A binder for this site on a glycoside hydrolase family 19 catalytic domain-containing protein faces a mixed chemical problem: aliphatic and aromatic side chains lie beside polar loop backbone and charged residues, and any polar group it covers gives up contact with water.

The target sequence is: MYGLVESKEIAHFLSQIGHESGFKSDSEKLYFSSSRMKQVYGCKGGKYNQLKDSCDLGQLRPKLWTNTSYYERNPENLANYVYANRMGNGDESSGDGYRYKGRGMIQLTGKDAYNNFTNVHNKNNPDDIQDFVANPDLLISSTQYGIESAFVFWFTKTGRPNRDINHFVKLKDLAKSGTVQEVTQLVNGGQNGYNDRKQRFNRLARLLGLDEE

The starting design, a 75-residue minibinder, is: MTEEEFKKLDEEDIDEKVEDYIVEEGEEFPEIPTKGSVRFNTFIALLKFFKEQGVKLSKEEAKEILREIKEDAKK

The two are predicted to dock like this:
């Protein structure tokens, strides 16, 4: 029965990377219409009302409204704004948001994540030294690096699986016994795509002899 | 194989393809292809990295992974 715990971690890993990437080592597009970019990035929470051009719970990123033409259908400008000052990126003018956009099987995002991947990869592979901070597109051009980045993320990620937990847990430990909701919290930082991740998990759980959720 | 060929794999095809990539302990894992179906090449790379992490997948477990990836290709 030891393999049952490992099987659950495998089911979580595959369900999360399947949702994030569709099992393709690719990059996020960020080519959005004005309404789509507001829906995805614009609101503090709740729903984006396309007819009223408004957020139920207020605007998180008001420049998507005040400077719409600069951001719509412009991946570089949009990424530099929505990822500015997050995940180790500099400000909007730095260009880091677009440079370290999501890539690979887990959609590795942000300068800190690319630097962490570089450090872990080089420690584990002294005969294959790389610089993914300087060369982030290697995650797309190499399926092997794209997948490796997902494993490095999985084995190094920590976080709080819900608001009631007052300490950080390791994703790899959480995934041995945790729920799809808890694992999604660590992978996504929220619950985006929860239903799809759960459906994928349940298919894999059924095939691997695990309890469904 | 091409992406179109990948989408058409039946259960006999899956069995044969998976067997090519079940590698015994101590054996070198085959080189991961750079051409053809991205999804099939992803499957191969996943098996390689699971092996490198010490995860011992049975042939049937590996086939289940390939089926999940193939099911995603329909969508």
């Amino acid at each position: 029965m030891y393999g049952l715990v490992e099987s659950k971690e495998i089911a979580h890993f595959l369900s999360q990377i399947g949702h994030e990437s569709g099992f393709k080592s690719d990059s996020e597009k960020l080519y959005f219409s004005s309404s789509r970019m507001k829906q995805v990035y614009g609101c503090k929470g709740g729903k984006y009302n396309q007819l009223k051009d408004s957020c139920d719970l207020g605007q998180l990123r008001p420049k998507l409204w005040t400077n719409t033409s600069y951001y719509e259908r412009n991946p570089e400008n949009l990424a530099n704004y929505v990822y500015a000052n997050r995940m180790g990126n500099g400000d909007e003018s730095s260009g880091d948001g677009y440079r370290y956009k999501g890539r690979g099987m887990i959609q590795l995002t942000g300068k800190d994540a690319y630097n962490n991947f570089t450090n872990v990869h080089n420690k584990n592979n002294p005969d294959d030294i790389q610089d993914f901070v300087a060369n982030p597109d290697l995650l797309i051009s190499s399926t092997q690096y794209g997948i490796e980045s997902a494993f490095v993320f999985w084995f190094t990620k920590t976080g709080r699986p819900n608001r009631d937990i007052n300490h950080f847990v390791k994703l790899k430990d959480l995934a041995k016994s945790g729920t799809v909701q808890e694992v999604t919290q660590l992978v996504n930082g929220g619950q985006n795509g929860y239903n799809d991740r759960k459906q994928r998990f349940n298919r894999l759980a059924r095939l691997l002899g695990l309890d469904e959720e | 194989m091409t992406e179109e060929e990948f989408k058409k794999l039946d259960e006999e095809d899956i069995d044969e393809k998976v067997e090519d990539y079940i590698v015994e302990e101590g054996e070198e894992f085959p080189e991961i292809p750079t051409k053809g179906s991205v999804r099939f090449n992803t499957f191969i790379a996943l098996l390689k990295f699971f092996k490198e992490q010490g995860v011992k997948l049975s042939k049937e477990e590996a086939k289940e992974i390939l089926r999940e990836i193939k099911e995603d290709a329909k969508k």

All structures and outcomes described here are computed predictions, and none is an experimental measurement. Each round mutates the best design so far, called the reference, and is compared with it.

In round 1, the form with serine in place of Thr42 is predicted to perform on a par with the reference. On binder helix 3, threonine hydrogen-bonds to the backbone of target Phe23 and rests against target Phe23 and Met105. Serine bonds to the backbone of target Ser25 instead, and contacts gained elsewhere may offset the lost packing. Thr42 stays.

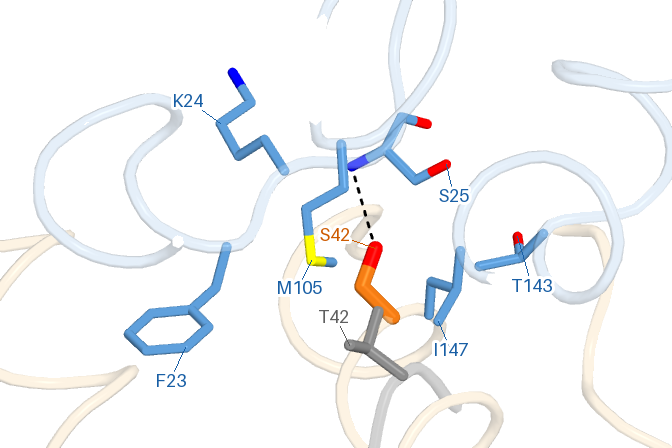
Serine (orange) in place of Thr42 (gray), with target residues in blue, including Phe23, Ser25 and Met105. Dashes in these pictures mark polar contacts in a single prediction; the description keeps to bonds found in a majority of the models.

In round 2, glutamate in place of Arg39, proline in place of Gln53 and arginine in place of Glu68 are together expected to come out behind the reference. The original residues meet, respectively, target Gly22 and Lys24, target Phe151 and Phe155, and a target patch including Arg200 and Arg203. The variant cannot be placed reliably and is dropped. Either charge reversal, or proline within a helix, could be responsible.

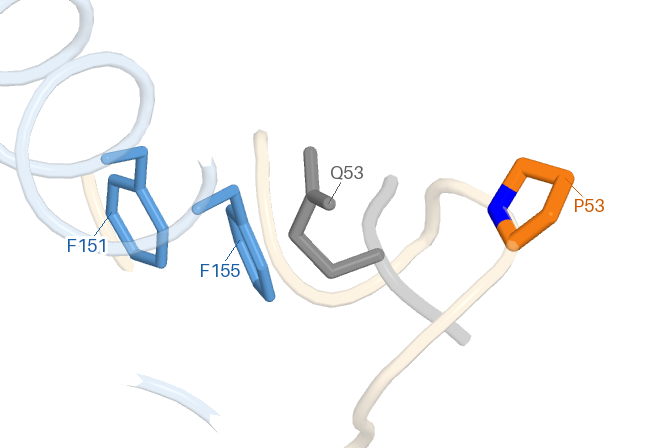
Proline in place of Gln53, overlaid on the earlier design's pose beside target Phe151 and Phe155.

Round 3 considers arginine in place of Glu68 alone, which worsens predicted binding. From binder helix 4, the glutamate forms salt bridges with target Arg200 and Arg203 and touches target Phe23 and Leu204. No dependable arrangement emerges with arginine, plausibly because a positive charge now faces two others. Glu68 stays.

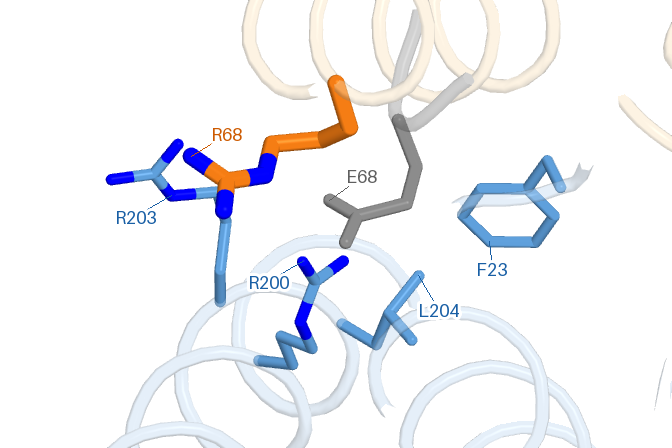
Arginine in place of Glu68, with target Phe23, Arg200, Arg203 and Leu204.

In round 4, serine in place of Ile32, leucine in place of Phe49 and leucine in place of Asp72 jointly disfavor modelled binding. In the reference, loop residue Ile32 touches target Gln144, Phe49 covers a patch including target Ile147 and Phe151, and Asp72 pairs with target Arg200. The variant's position is uncertain, and it is discarded. Lost packing and a lost salt bridge may both contribute.

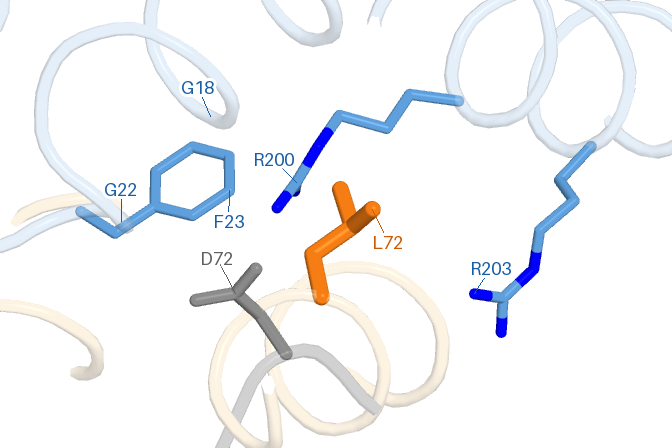
Leucine in place of Asp72, with target Gly22, Phe23, Arg200 and Arg203.

Round 5 concerns glutamine in place of Glu61: it improves predicted affinity. This helix 4 glutamate lies against target Leu208, whereas glutamine hydrogen-bonds to target Ser7. A neutral amide probably costs less to shield from water beside a leucine than a carboxylate does. This variant becomes the reference.

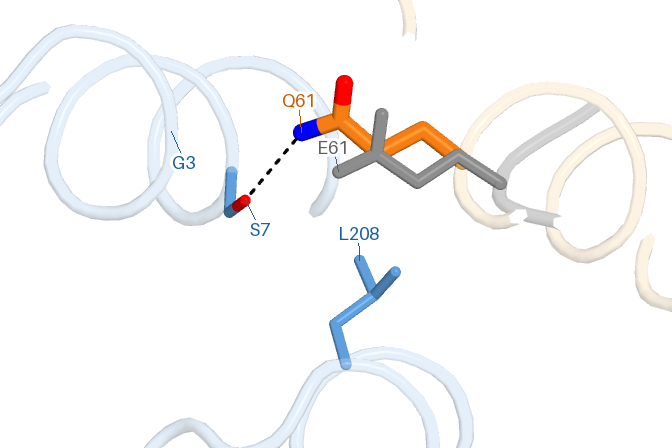
Glutamine in place of Glu61, with target Gly3, Ser7 and Leu208.

In round 6, the form with serine in place of Leu46 is predicted to perform far worse than the reference. The leucine reaches from helix 3 to target Leu14 and Ile147, and the serine variant finds no convincing placement. A small polar side chain would presumably leave this hydrophobic surface uncovered. Leu46 is retained.

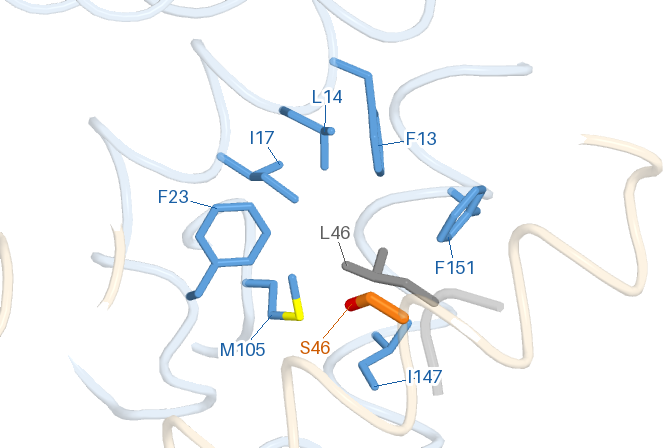
Serine in place of Leu46, with target Leu14, Ile17, Phe23, Ile147 and Phe151.

In round 7, serine in place of Asp10 is expected to come out ahead of the reference. Neither residue at this binder loop position touches the target consistently, so the contacts do not explain the gain. The mutation is carried forward.

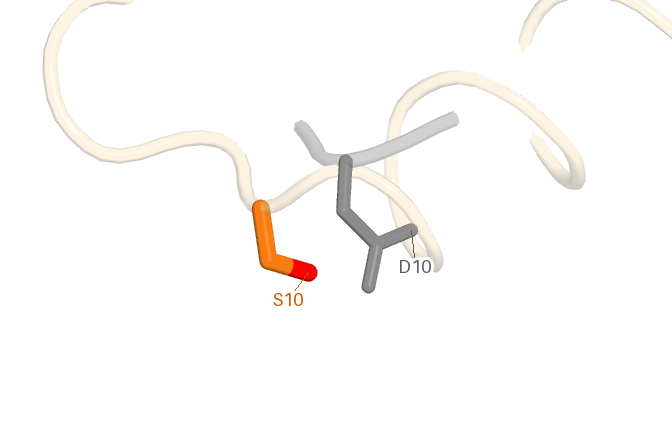
Serine in place of Asp10, with no target residue near enough to draw.

Round 8 considers leucine in place of Ile69, which greatly worsens predicted binding. Both isomers contact target Phe23 from helix 4, so the contacts alone do not account for the loss. The position of the branch may matter to the fit against the ring or within the binder. Ile69 stays.

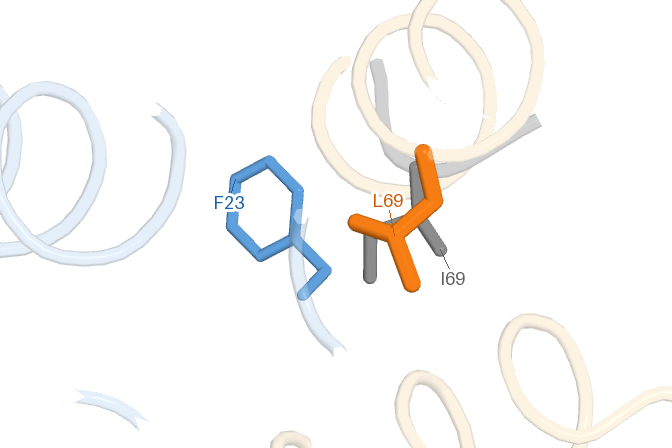
Leucine in place of Ile69, beside target Phe23.

In round 9, isoleucine in place of Val55, in the loop between binder helices 3 and 4, disfavors modelled binding. Both residues rest against target Ile10. The added carbon finds no new partner and may crowd the site, although the contacts do not establish this. Val55 is kept.

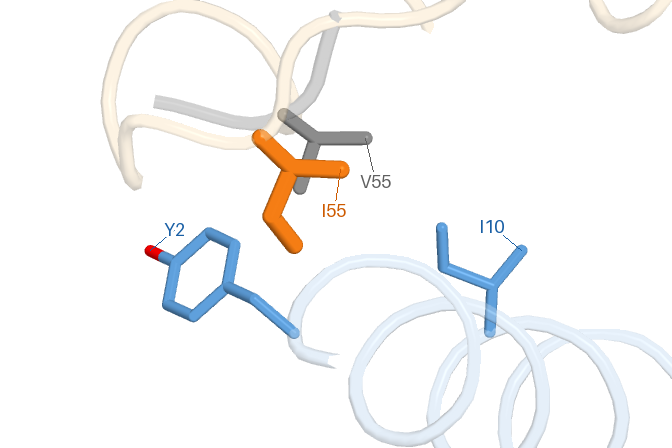
Isoleucine in place of Val55, with target Tyr2 and Ile10.

Round 10 concerns leucine in place of Ile44: it weakens predicted affinity. Neither residue at this helix 3 position makes a lasting target contact, and binder Lys48 even gains a hydrogen bond to target Gln144. The interface leaves the loss unexplained, and Ile44 stays.

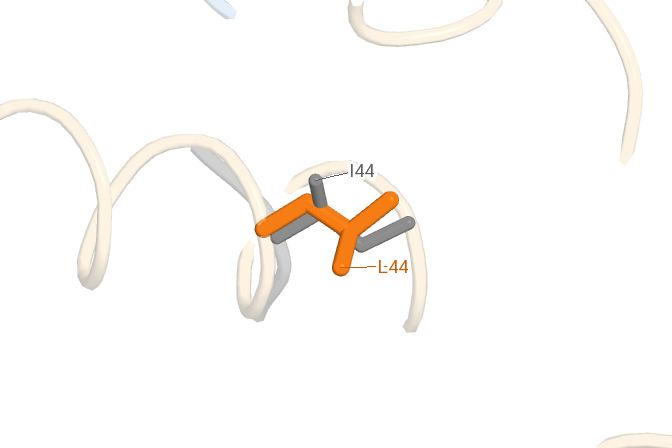
Leucine in place of Ile44, with no target residue close enough to show.

In round 11, the form with aspartate in place of Arg39 is predicted to perform worse than the reference. The helix 3 arginine hydrogen-bonds to the backbone of target Gly22 and lies along target Lys24. Aspartate instead forms a salt bridge with that lysine, but binder Thr42 loses its backbone hydrogen bond, and binder Ile32 and Val38 lose packing. The charge pair apparently cannot repay these losses, and Arg39 remains.

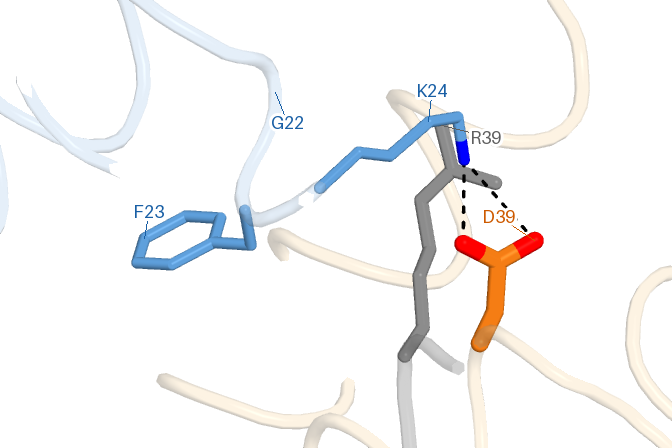
Aspartate in place of Arg39, with target Gly22, Phe23 and Lys24.

In round 12, glutamate in place of Val38, leucine in place of Ala45 and methionine in place of Phe49, all on helix 3, are expected to come out ahead of the reference. Glutamate keeps valine's contact with target Lys24 and adds hydrogen bonds to target Thr143 and the backbone of target Ser25. Alanine touches only target Ile147, while leucine also reaches target Thr143 and Gln144. Methionine keeps only target Phe151 from the ring's broader footprint. The new contacts may outweigh those lost, but no single mutation can be credited. All three are carried forward.

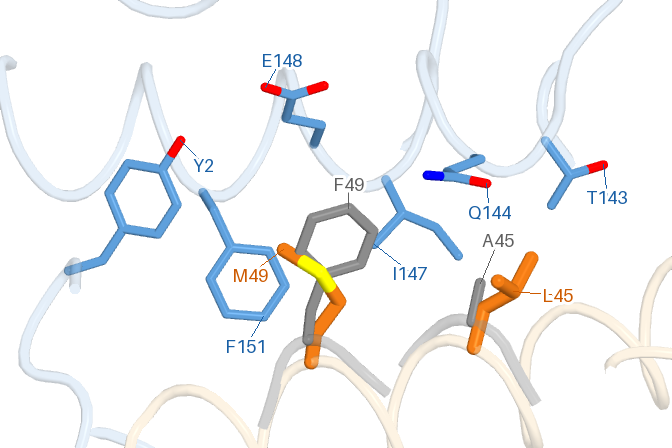
Methionine in place of Phe49 and leucine in place of Ala45, with target Thr143, Gln144, Ile147 and Phe151.

Round 13 considers lysine in place of Arg39, alanine in place of Ile65 and lysine in place of Asp72, which together sharply worsen predicted binding. The variant has no trustworthy placement and is dropped. It puts at risk arginine's bond to target Gly22, isoleucine's packing against target Leu14 and aspartate's salt bridge with target Arg200, and these effects cannot be separated.

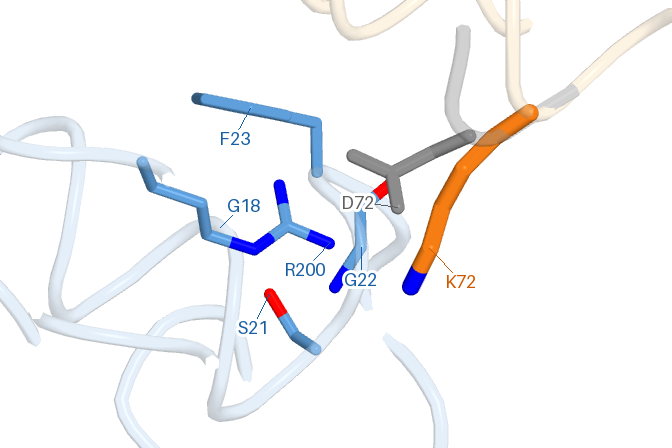
Lysine in place of Asp72, with target Gly22, Phe23 and Arg200.

In round 14, arginine in place of Glu71, on helix 4, favors modelled binding. Glutamate has no consistent target partner, whereas arginine lies against target Arg203 despite their like charges. Arginines can stack, and the nearby binder Glu68 may temper the repulsion. This variant becomes the reference.

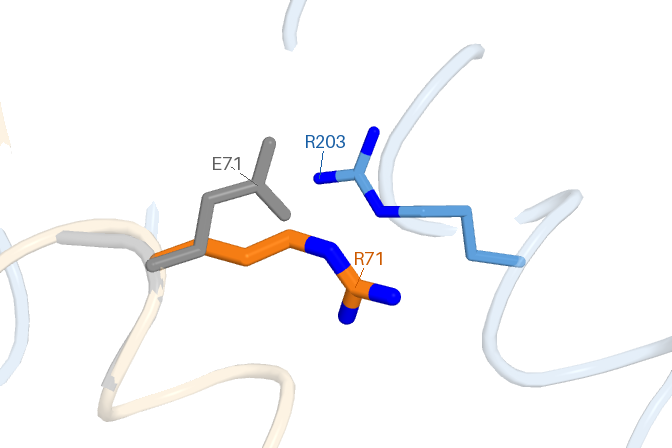
Arginine in place of Glu71, beside target Arg203.

Round 15 concerns glutamate in place of Lys8: it leaves predicted affinity about as it is. Neither side chain on binder helix 1 engages the target steadily, which probably explains why the charge reversal is tolerated. Lys8 stays.

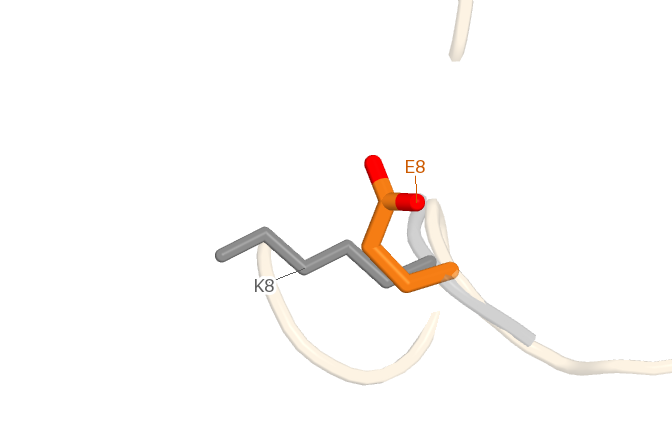
Glutamate in place of Lys8, with no target residue within drawing range.

In round 16, the form with proline in place of Glu68 is predicted to perform far worse than the reference. No reliable complex emerges. Proline cannot form the salt bridges to target Arg200 and Arg203 and, lacking a backbone amide hydrogen, probably also distorts helix 4. It is not kept.

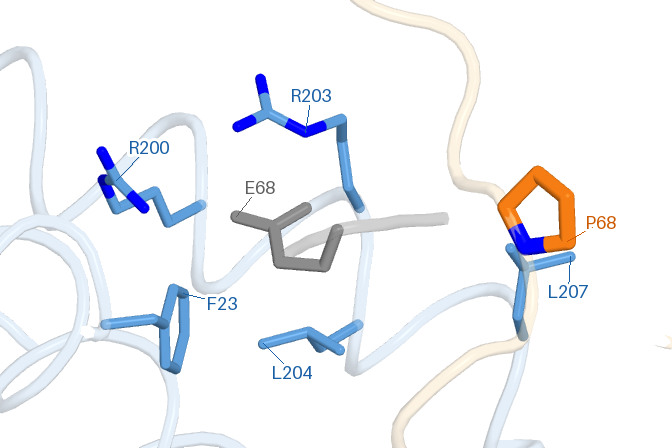
Proline in place of Glu68, overlaid on the earlier design's pose near target Phe23, Arg200 and Arg203.

In round 17, serine in place of Glu68 is expected to come out behind the reference. Serine only grazes target Phe23 and Arg200, both salt bridges disappear, and binder Thr42 loses its bond to the target backbone. Since arginine and proline also fall short here, glutamate's charge and reach probably both matter. Glu68 stays.

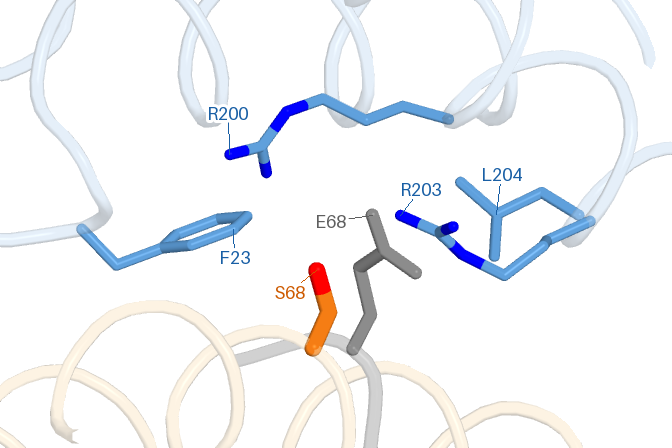
Serine in place of Glu68, with target Phe23, Arg200, Arg203 and Leu204.

The best design overall is the one from round 14, which carries Ser10, Glu38, Leu45, Met49, Gln61 and Arg71. It is predicted to bind far better than the starting design, and its interface is modelled with confidence.

Its sequence is: MTEEEFKKLSEEDIDEKVEDYIVEEGEEFPEIPTKGSERFNTFILLLKMFKEQGVKLSKEQAKEILREIKRDAKK

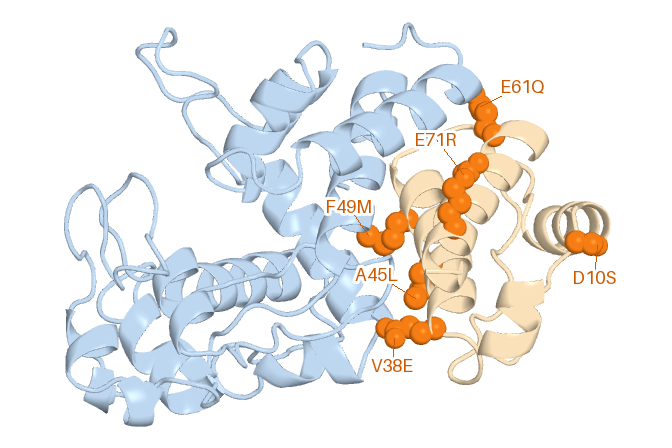
The whole final complex, with the target pale blue, the binder pale orange and the side chains that differ from the start as orange spheres.

The predictions favor a binder that covers the target's hydrophobic center from helices 3 and 4. Binder Leu46, Phe50, Ile65 and Ile69 supply bulky nonpolar side chains around target Leu14, Phe23 and Phe151, while binder Val55 meets target Ile10. Binder Glu38, Leu45 and Met49 are favored as a set.

Around that center, the predictions favor binder Arg39 and Thr42 bonding to the target's loop backbone, and acidic residues at binder positions 68 and 72 facing the target's arginines, with the most direct evidence for Glu68. They also prefer arginine at binder position 71 and neutral glutamine at position 61, which in the final model lies against target Leu208. Serine is preferred at binder position 10, for no reason evident at the interface.

They argue against a small polar residue at binder position 46, aspartate at 39, and arginine, proline or serine at 68. Even conservative aliphatic exchanges at binder positions 44, 55 and especially 69 weaken predicted binding, so side-chain shape appears to count alongside hydrophobicity.